The target is bL9, a protein of the large ribosomal subunit from Bacillota bacteria. The site runs along a helix where acidic side chains mix with leucines and an isoleucine, and takes in nearby strand and loop residues.

Target sequence: MKVILLTDVKGMGKKGDLLEAKDGYARNYLLPRELAMEATPSNLRELDHQNAAKDKKEIKALEKAEALKNKMEKEVLEMKVKAGEAGRIFGSVTAMDISTGLKRLGYNVDKKRIVLEHPLKTLGEHEVKLKLHPQVQAKIRLLLVGEE

The starting design is a 66-residue minibinder that meets the site with its third helix: SNEEKEKIMEKIAEYYAERGDFKRFEEIFFEIFGSGSPEAERLFFIFKILFRHYARRAKIREFLKQ

This is the structural model for those sequences.
Amino acid sequence: MKVILLTDVKGMGKKGDLLEAKDGYARNYLLPRELAMEATPSNLRELDHQNAAKDKKEIKALEKAEALKNKMEKEVLEMKVKAGEAGRIFGSVTAMDISTGLKRLGYNVDKKRIVLEHPLKTLGEHEVKLKLHPQVQAKIRLLLVGEE
Amino acid sequence: SNEEKEKIMEKIAEYYAERGDFKRFEEIFFEIFGSGSPEAERLFFIFKILFRHYARRAKIREFLKQ
Repeated sequence: MKVILLTDVKGMGKKGDLLEAKDGYARNYLLPRELAMEATPSNLRELDHQNAAKDKKEIKALEKAEALKNKMEKEVLEMKVKAGEAGRIFGSVTAMDISTGLKRLGYNVDKKRIVLEHPLKTLGEHEVKLKLHPQVQAKIRLLLVGEE
Repeated sequence: SNEEKEKIMEKIAEYYAERGDFKRFEEIFFEIFGSGSPEAERLFFIFKILFRHYARRAKIREFLKQ
């Protein structure tokens, strides 16, 4: 019986492998335990369809990240923060604060994607790196302005 | 034009994916589009996904011939 492995099977192969299995082993062990599926033309077409859908999602994620990069890099993004003496920020601005500020501006960027070696401590313009996608990095201009 | 280059590269990706020759596909991609730019690297990411797609389909066809 021709099967597709749905998980790694020791002594047989890895997840996704197309191989021949003994009929009794496939019917009584692999198929009932969902360790494999029969490699019929119908099942192979369905798997191909699912893989194509996943590929399309990966491409769309990259395209969305590129569009977001282009939009965010077009302008200086302003955040209001509490400031003390001589342009010092009262406390500091962390990756979490930047994520929150970006969300208020309409940009949904998780703090984990914000590259910040040290919290920001001064007013003015800062360059902040965002990892929007493994293939897409943005350098945004963040303007920290004082509020009362 | 870049549209024509991309259409040609799609055919090249299919050809070399069916033959399991990723290295030749990669060499040709960077000959056509250049290397060392973020734009080329992002485009290559997309064409790697396309190569993988054709490689999977070729493997299925070969398996069903048996």

Every structure and change in binding described here is a computational prediction, not an observation. Each step applies one or more swaps to the running best.

## Step 1: Position 45

Swapping phenylalanine 45 to lysine is predicted to strengthen binding, and is kept. The ring lay against the target's Leu62, His133 and Gln135. Lysine gives up His133 but adds a salt bridge to Glu66, which binder Arg42 relinquishes, and a hydrogen bond to Gln135's backbone. This partly polar patch may be a poor home for a ring.

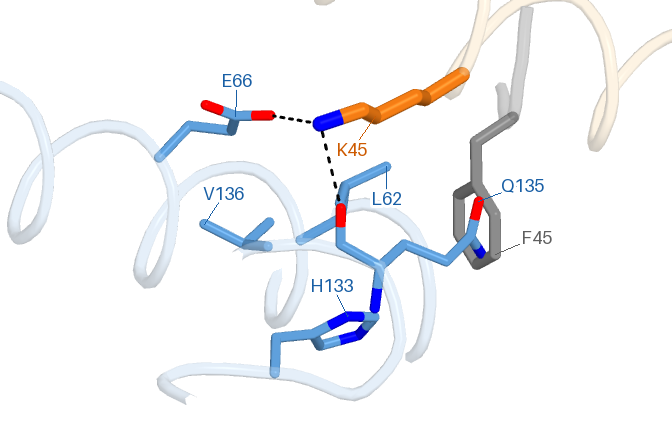
Phenylalanine 45 (gray) to lysine (orange), with target Leu62, Glu66, His133 and Gln135 in blue. Throughout, dashed lines are the polar contacts of just the one model drawn; the description keeps to bonds found in a majority of the models.

## Step 2: Positions 42, 46 and 64

Arginine 42 to histidine, isoleucine 46 to valine and leucine 64 to tryptophan together score below the running best. His42 adds target Leu62, Val46 shifts from Glu63 to Ile59, and Trp64 keeps Leu44 but loses Pro41. Binder Lys45 also loses its salt bridge, so no single cause stands out.

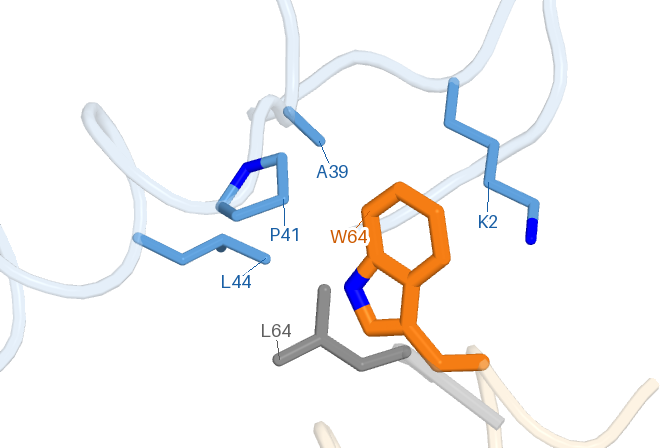
Leucine 64 to tryptophan, near target Pro41 and Leu44.

## Step 3: Positions 42, 48 and 49

With arginine 42 to tyrosine, lysine 48 to threonine and isoleucine 49 to tryptophan, predicted affinity is far lower. The binder can no longer be placed reliably. Ile49 sat against the target's Asp55, Glu58 and Ile59, where tryptophan may be too bulky, though that swap is not tested alone.

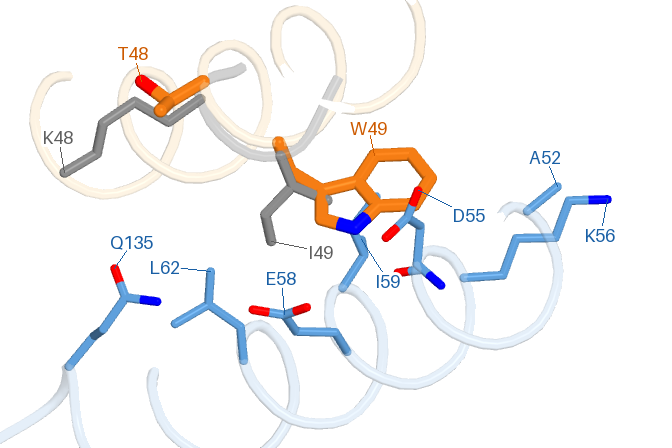
Isoleucine 49 to tryptophan and lysine 48 to threonine, overlaid on the earlier pose near target Asp55, Glu58, Ile59 and Gln135.

## Step 4: Position 56

Changing arginine 56 to leucine is predicted to weaken binding. A salt bridge with target Asp55 gives way to packing against Asn51, probably a poor trade on so polar a stretch of helix.

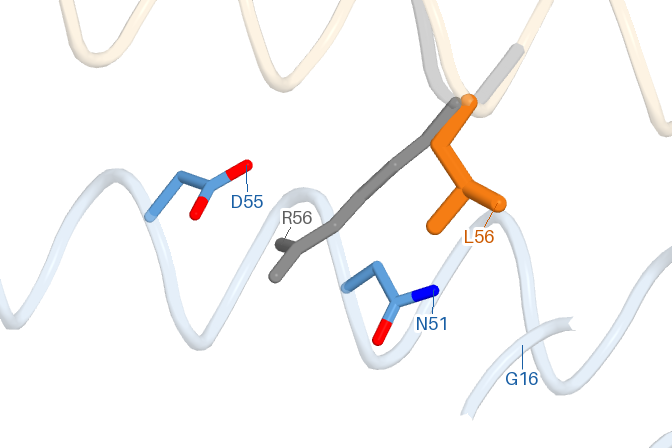
Arginine 56 to leucine, beside target Asn51 and Asp55.

## Step 5: Position 45

Lysine 45 to glutamine scores far below the running best. Glutamine still touches target Gln135 but loses the backbone hydrogen bond, the Leu62 packing and the Glu66 salt bridge, which returns to binder Arg42. These losses may add up in this design, without any one being essential.

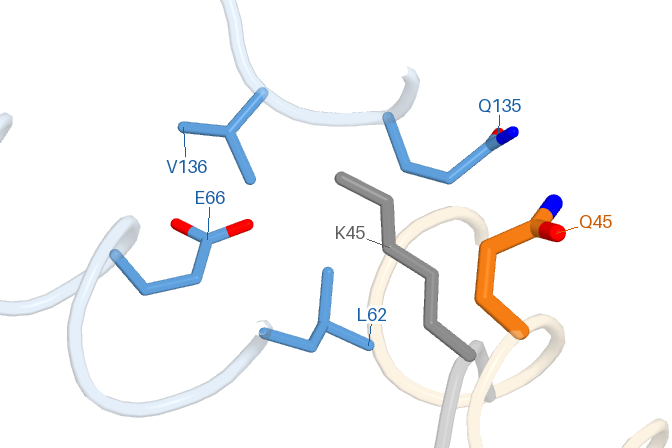
Lysine 45 to glutamine, with target Leu62, Glu66 and Gln135.

## Step 6: Position 64

Swapping leucine 64 to glutamine is predicted to be harmless, but brings no gain, so leucine stays. Glutamine loses target Pro41 while still reaching Leu44, which suggests that a polar side chain of sufficient length can serve here.

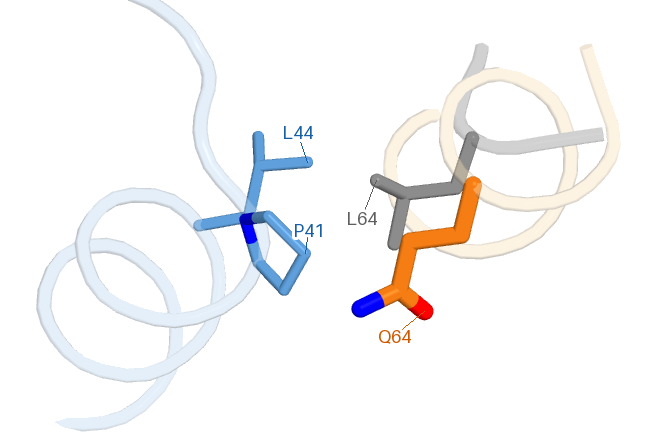
Leucine 64 to glutamine, beside target Pro41 and Leu44.

## Step 7: Positions 38 and 42

With proline 38 to glutamate and arginine 42 to tyrosine, the design is predicted to bind more tightly, and both swaps carry forward. Proline had no steady partner, whereas Glu38 forms a salt bridge with target Lys69, despite the like charge of nearby Glu73. Tyr42 lies across target Glu63 as well as Glu66. Either gain could be responsible, and the improvement comes even as binder Lys45 loses its salt bridge.

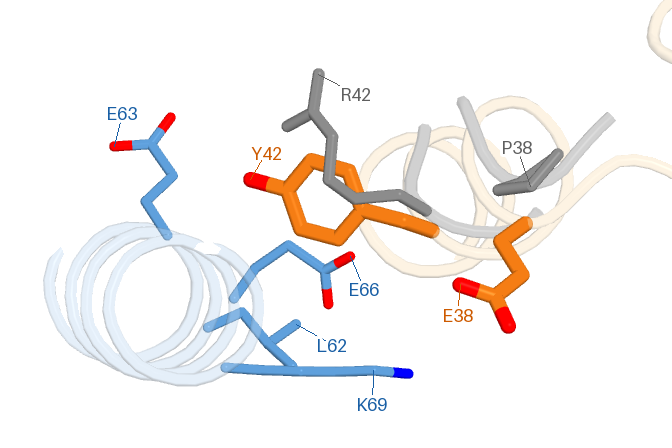
Proline 38 to glutamate and arginine 42 to tyrosine, with target Glu63, Glu66 and Lys69.

## Step 8: Positions 45 and 55

Lysine 45 to asparagine plus alanine 55 to lysine scores above the running best and replaces it. Asn45 retains only packing against target Gln135, and Lys55 has no lasting contact. The benefit may be indirect: binder Tyr42 picks up target Leu62, binder Lys59 settles against target Leu18, and Lys55 preserves the binder's net charge.

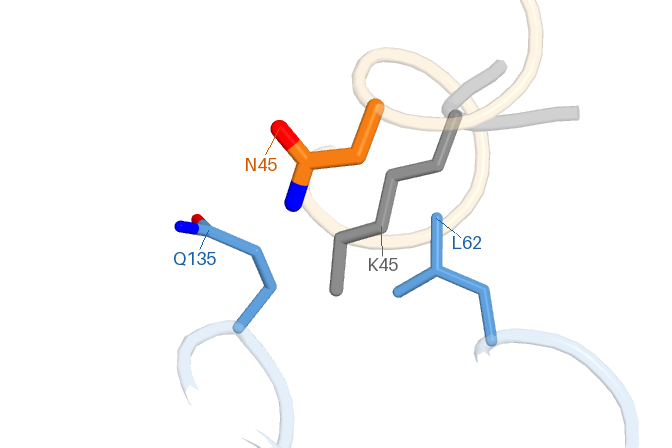
Lysine 45 to asparagine, near target Leu62 and Gln135.

## Step 9: Positions 38, 56 and 63

Glutamate 38 to glutamine, arginine 56 to glutamate and phenylalanine 63 to leucine leave predicted affinity about the same, and are not kept. The salt bridge to target Lys69 becomes a hydrogen bond, Glu56 faces the like charge of target Asp55, and Leu63 trades target Lys2 and Leu19 for Leu44. New packing, including binder His53 against Asp55, may offset the poorer charge pairing.

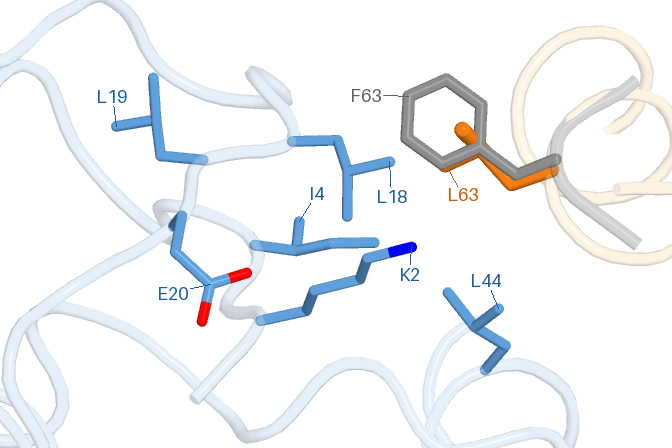
Phenylalanine 63 to leucine, among target Lys2, Leu18, Leu19 and Leu44.

## Step 10: Position 46

Isoleucine 46 to valine scores level with the running best, which stands. One carbon smaller, valine holds target Leu62 but no longer reaches Ile59, a contact this position can apparently spare.

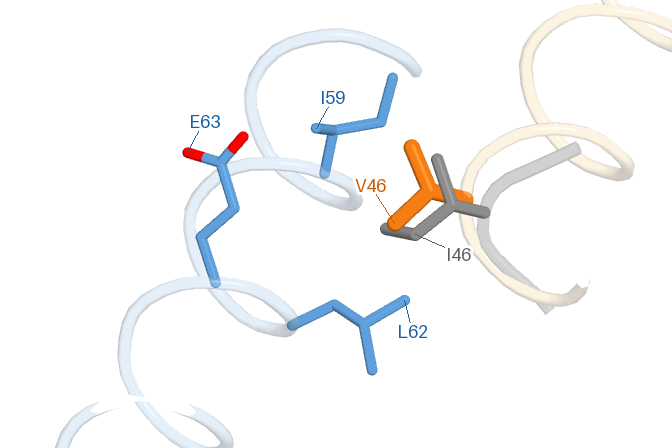
Isoleucine 46 to valine, with target Ile59 and Leu62.

## Step 11: Positions 40 and 46

Pairing alanine 40 to serine with isoleucine 46 to valine is predicted to be harmful. Valine again loses target Ile59, which was harmless alone, so suspicion falls on serine or the combination. Neither residue at 40 steadily touches the target, but serine's weaker preference for helices could matter.

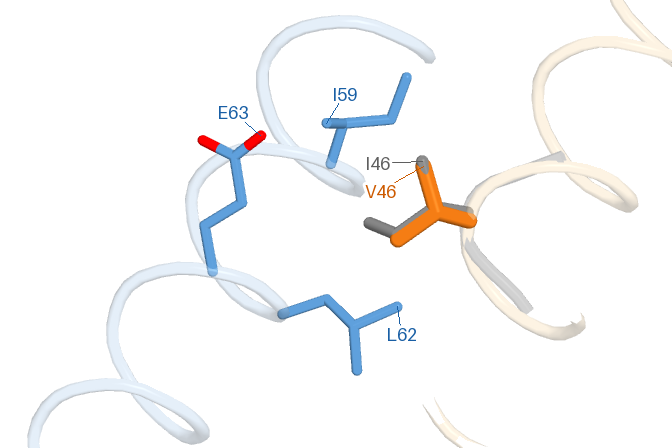
Isoleucine 46 to valine in the double swap, near target Ile59, Leu62 and Glu63.

## Step 12: Positions 45 and 56

After asparagine 45 to tyrosine and arginine 56 to threonine, the design is predicted to bind far more weakly. Tyr45 gains a hydrogen bond to target Glu58 and packing against Leu62, but Thr56 loses the Asp55 salt bridge and only grazes Asn51. Binder Lys59 also leaves target Leu18, and binder Glu6 approaches the like-charged target Glu63. Local gains seem outweighed by wider disruption.

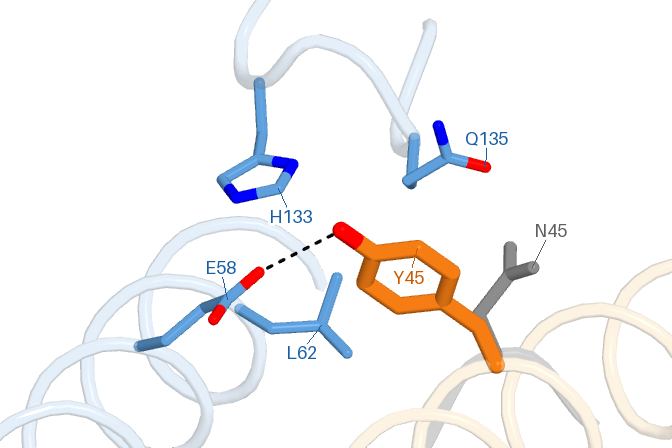
Asparagine 45 to tyrosine, with target Glu58, Leu62 and Gln135.

## Step 13: Positions 38 and 63

Glutamate 38 to phenylalanine with phenylalanine 63 to valine lowers predicted affinity. Phe38 merely brushes target Lys69, where glutamate paired with its charge. Val63 reaches target Leu44 but loses Leu19 and a backbone hydrogen bond to Lys2. Either swap could carry the cost.

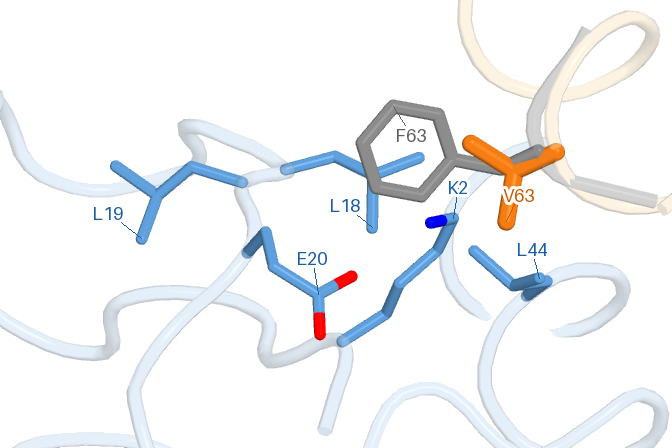
Phenylalanine 63 to valine, near target Lys2, Leu18 and Leu44.

## Step 14: Positions 42 and 52

Tyrosine 42 to tryptophan and arginine 52 to tyrosine are together predicted to weaken binding greatly. Trp42 adds contacts, including a hydrogen bond to the backbone of target Leu62. Tyr52, however, finds no steady partner where arginine bridged target Asp55 and Glu58. Leaving those acids unpaired is the likelier cause.

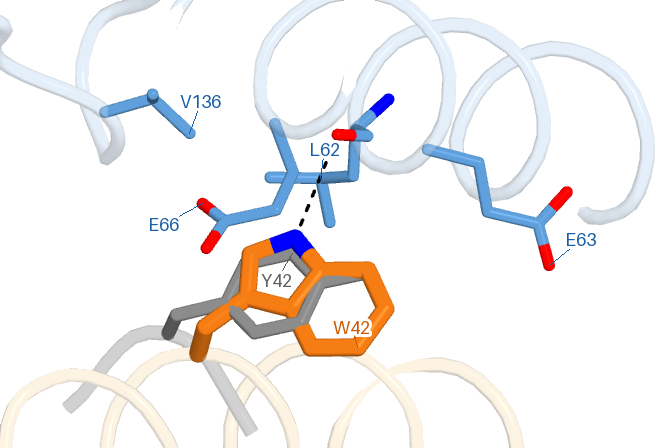
Tyrosine 42 to tryptophan, beside target Leu62, Glu63 and Glu66.

## Step 15: Positions 7, 62 and 63

The combination of lysine 7 to alanine, glutamate 62 to lysine and phenylalanine 63 to isoleucine is predicted to be helpful, and all three are kept. Ile63 still touches target Lys2 and Leu18, trading Leu19 and the backbone hydrogen bond for Leu44. Binder positions 7, in the first helix, and 62 make no steady contact before or after. A better hydrophobic fit may contribute, as may a more positive binder facing an acidic site.

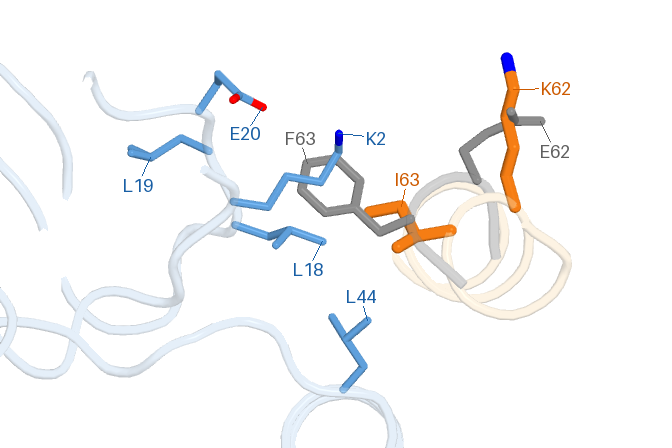
Phenylalanine 63 to isoleucine and glutamate 62 to lysine, with target Lys2, Leu18 and Leu44.

## Step 16: Positions 60 and 61

Isoleucine 60 to asparagine plus arginine 61 to methionine scores far below the running best. Ile60 nestled against target Leu44, Leu47 and Asp48, while polar Asn60 touches Leu18 instead. Binder Leu50 and His53 lose their packing too. Position 61 has no steady partner either way, so the missing hydrophobic anchor probably matters most.

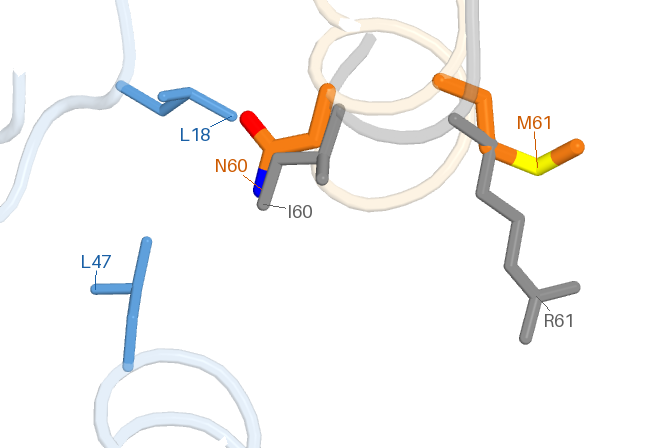
Isoleucine 60 to asparagine and arginine 61 to methionine near target Leu18 and Leu47, with the old binder overlaid on the new pose.

## Step 17: Positions 45 and 64

With asparagine 45 to glycine and leucine 64 to alanine, predicted affinity is much lower. Alanine loses leucine's contacts with target Pro41, Leu44 and Arg45, and binder Ile63 slips off Leu44. Position 45 only skims the target before and after, but glycine may destabilize the helix, so both swaps could contribute.

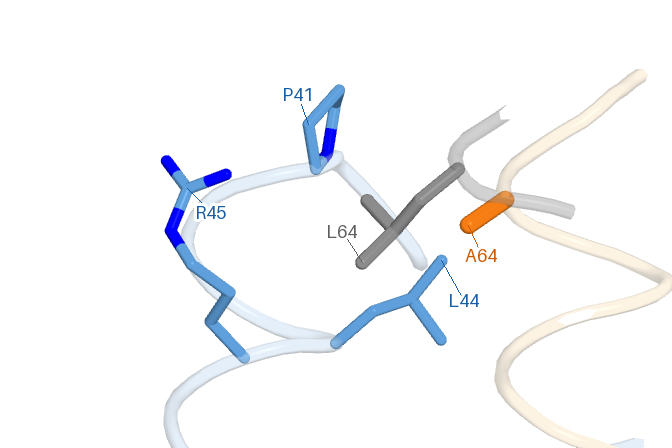
Leucine 64 to alanine, near target Pro41, Leu44 and Arg45.

## What this target wants

The overall best is the design from step 15, which scores far above the start: SNEEKEAIMEKIAEYYAERGDFKRFEEIFFEIFGSGSEEAEYLFNIFKILFRHYKRRAKIRKILKQ

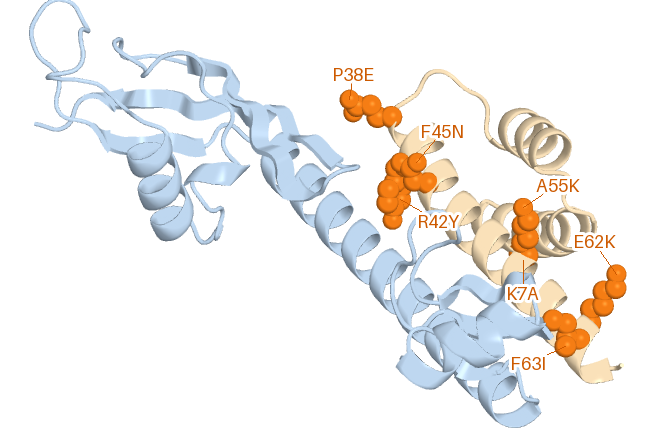
The final complex, with the target pale blue, the binder pale orange and side chains changed from the start as orange spheres.

This binder carries Ala7, Glu38, Tyr42, Asn45, Lys55, Lys62 and Ile63, and its interface is predicted with confidence.

The predictions favor a third helix that combines charge pairing with hydrophobic packing. Binder Arg52 and Arg56 meet target Asp55, with Arg52 also reaching Glu58, while binder Glu38 pairs with target Lys69. Binder Tyr42, Ile46, Ile49 and Leu50 cover the surface around target Ile59 and Leu62. Near the binder's end, aliphatic Ile60, Ile63 and Leu64 gather around target Leu44, and Lys59 holds target Leu18.

Valine at 46 and glutamine at 64 are each tolerated. Position 45 follows no simple rule: lysine and asparagine appear in improved designs, yet glutamine fares badly. The predictions disfavor leucine at 56 and, judging only from combined swaps, large rings at 49 or 52, a polar residue at 60, a very small one at 64, and potential helix weakeners such as serine at 40 or glycine at 45.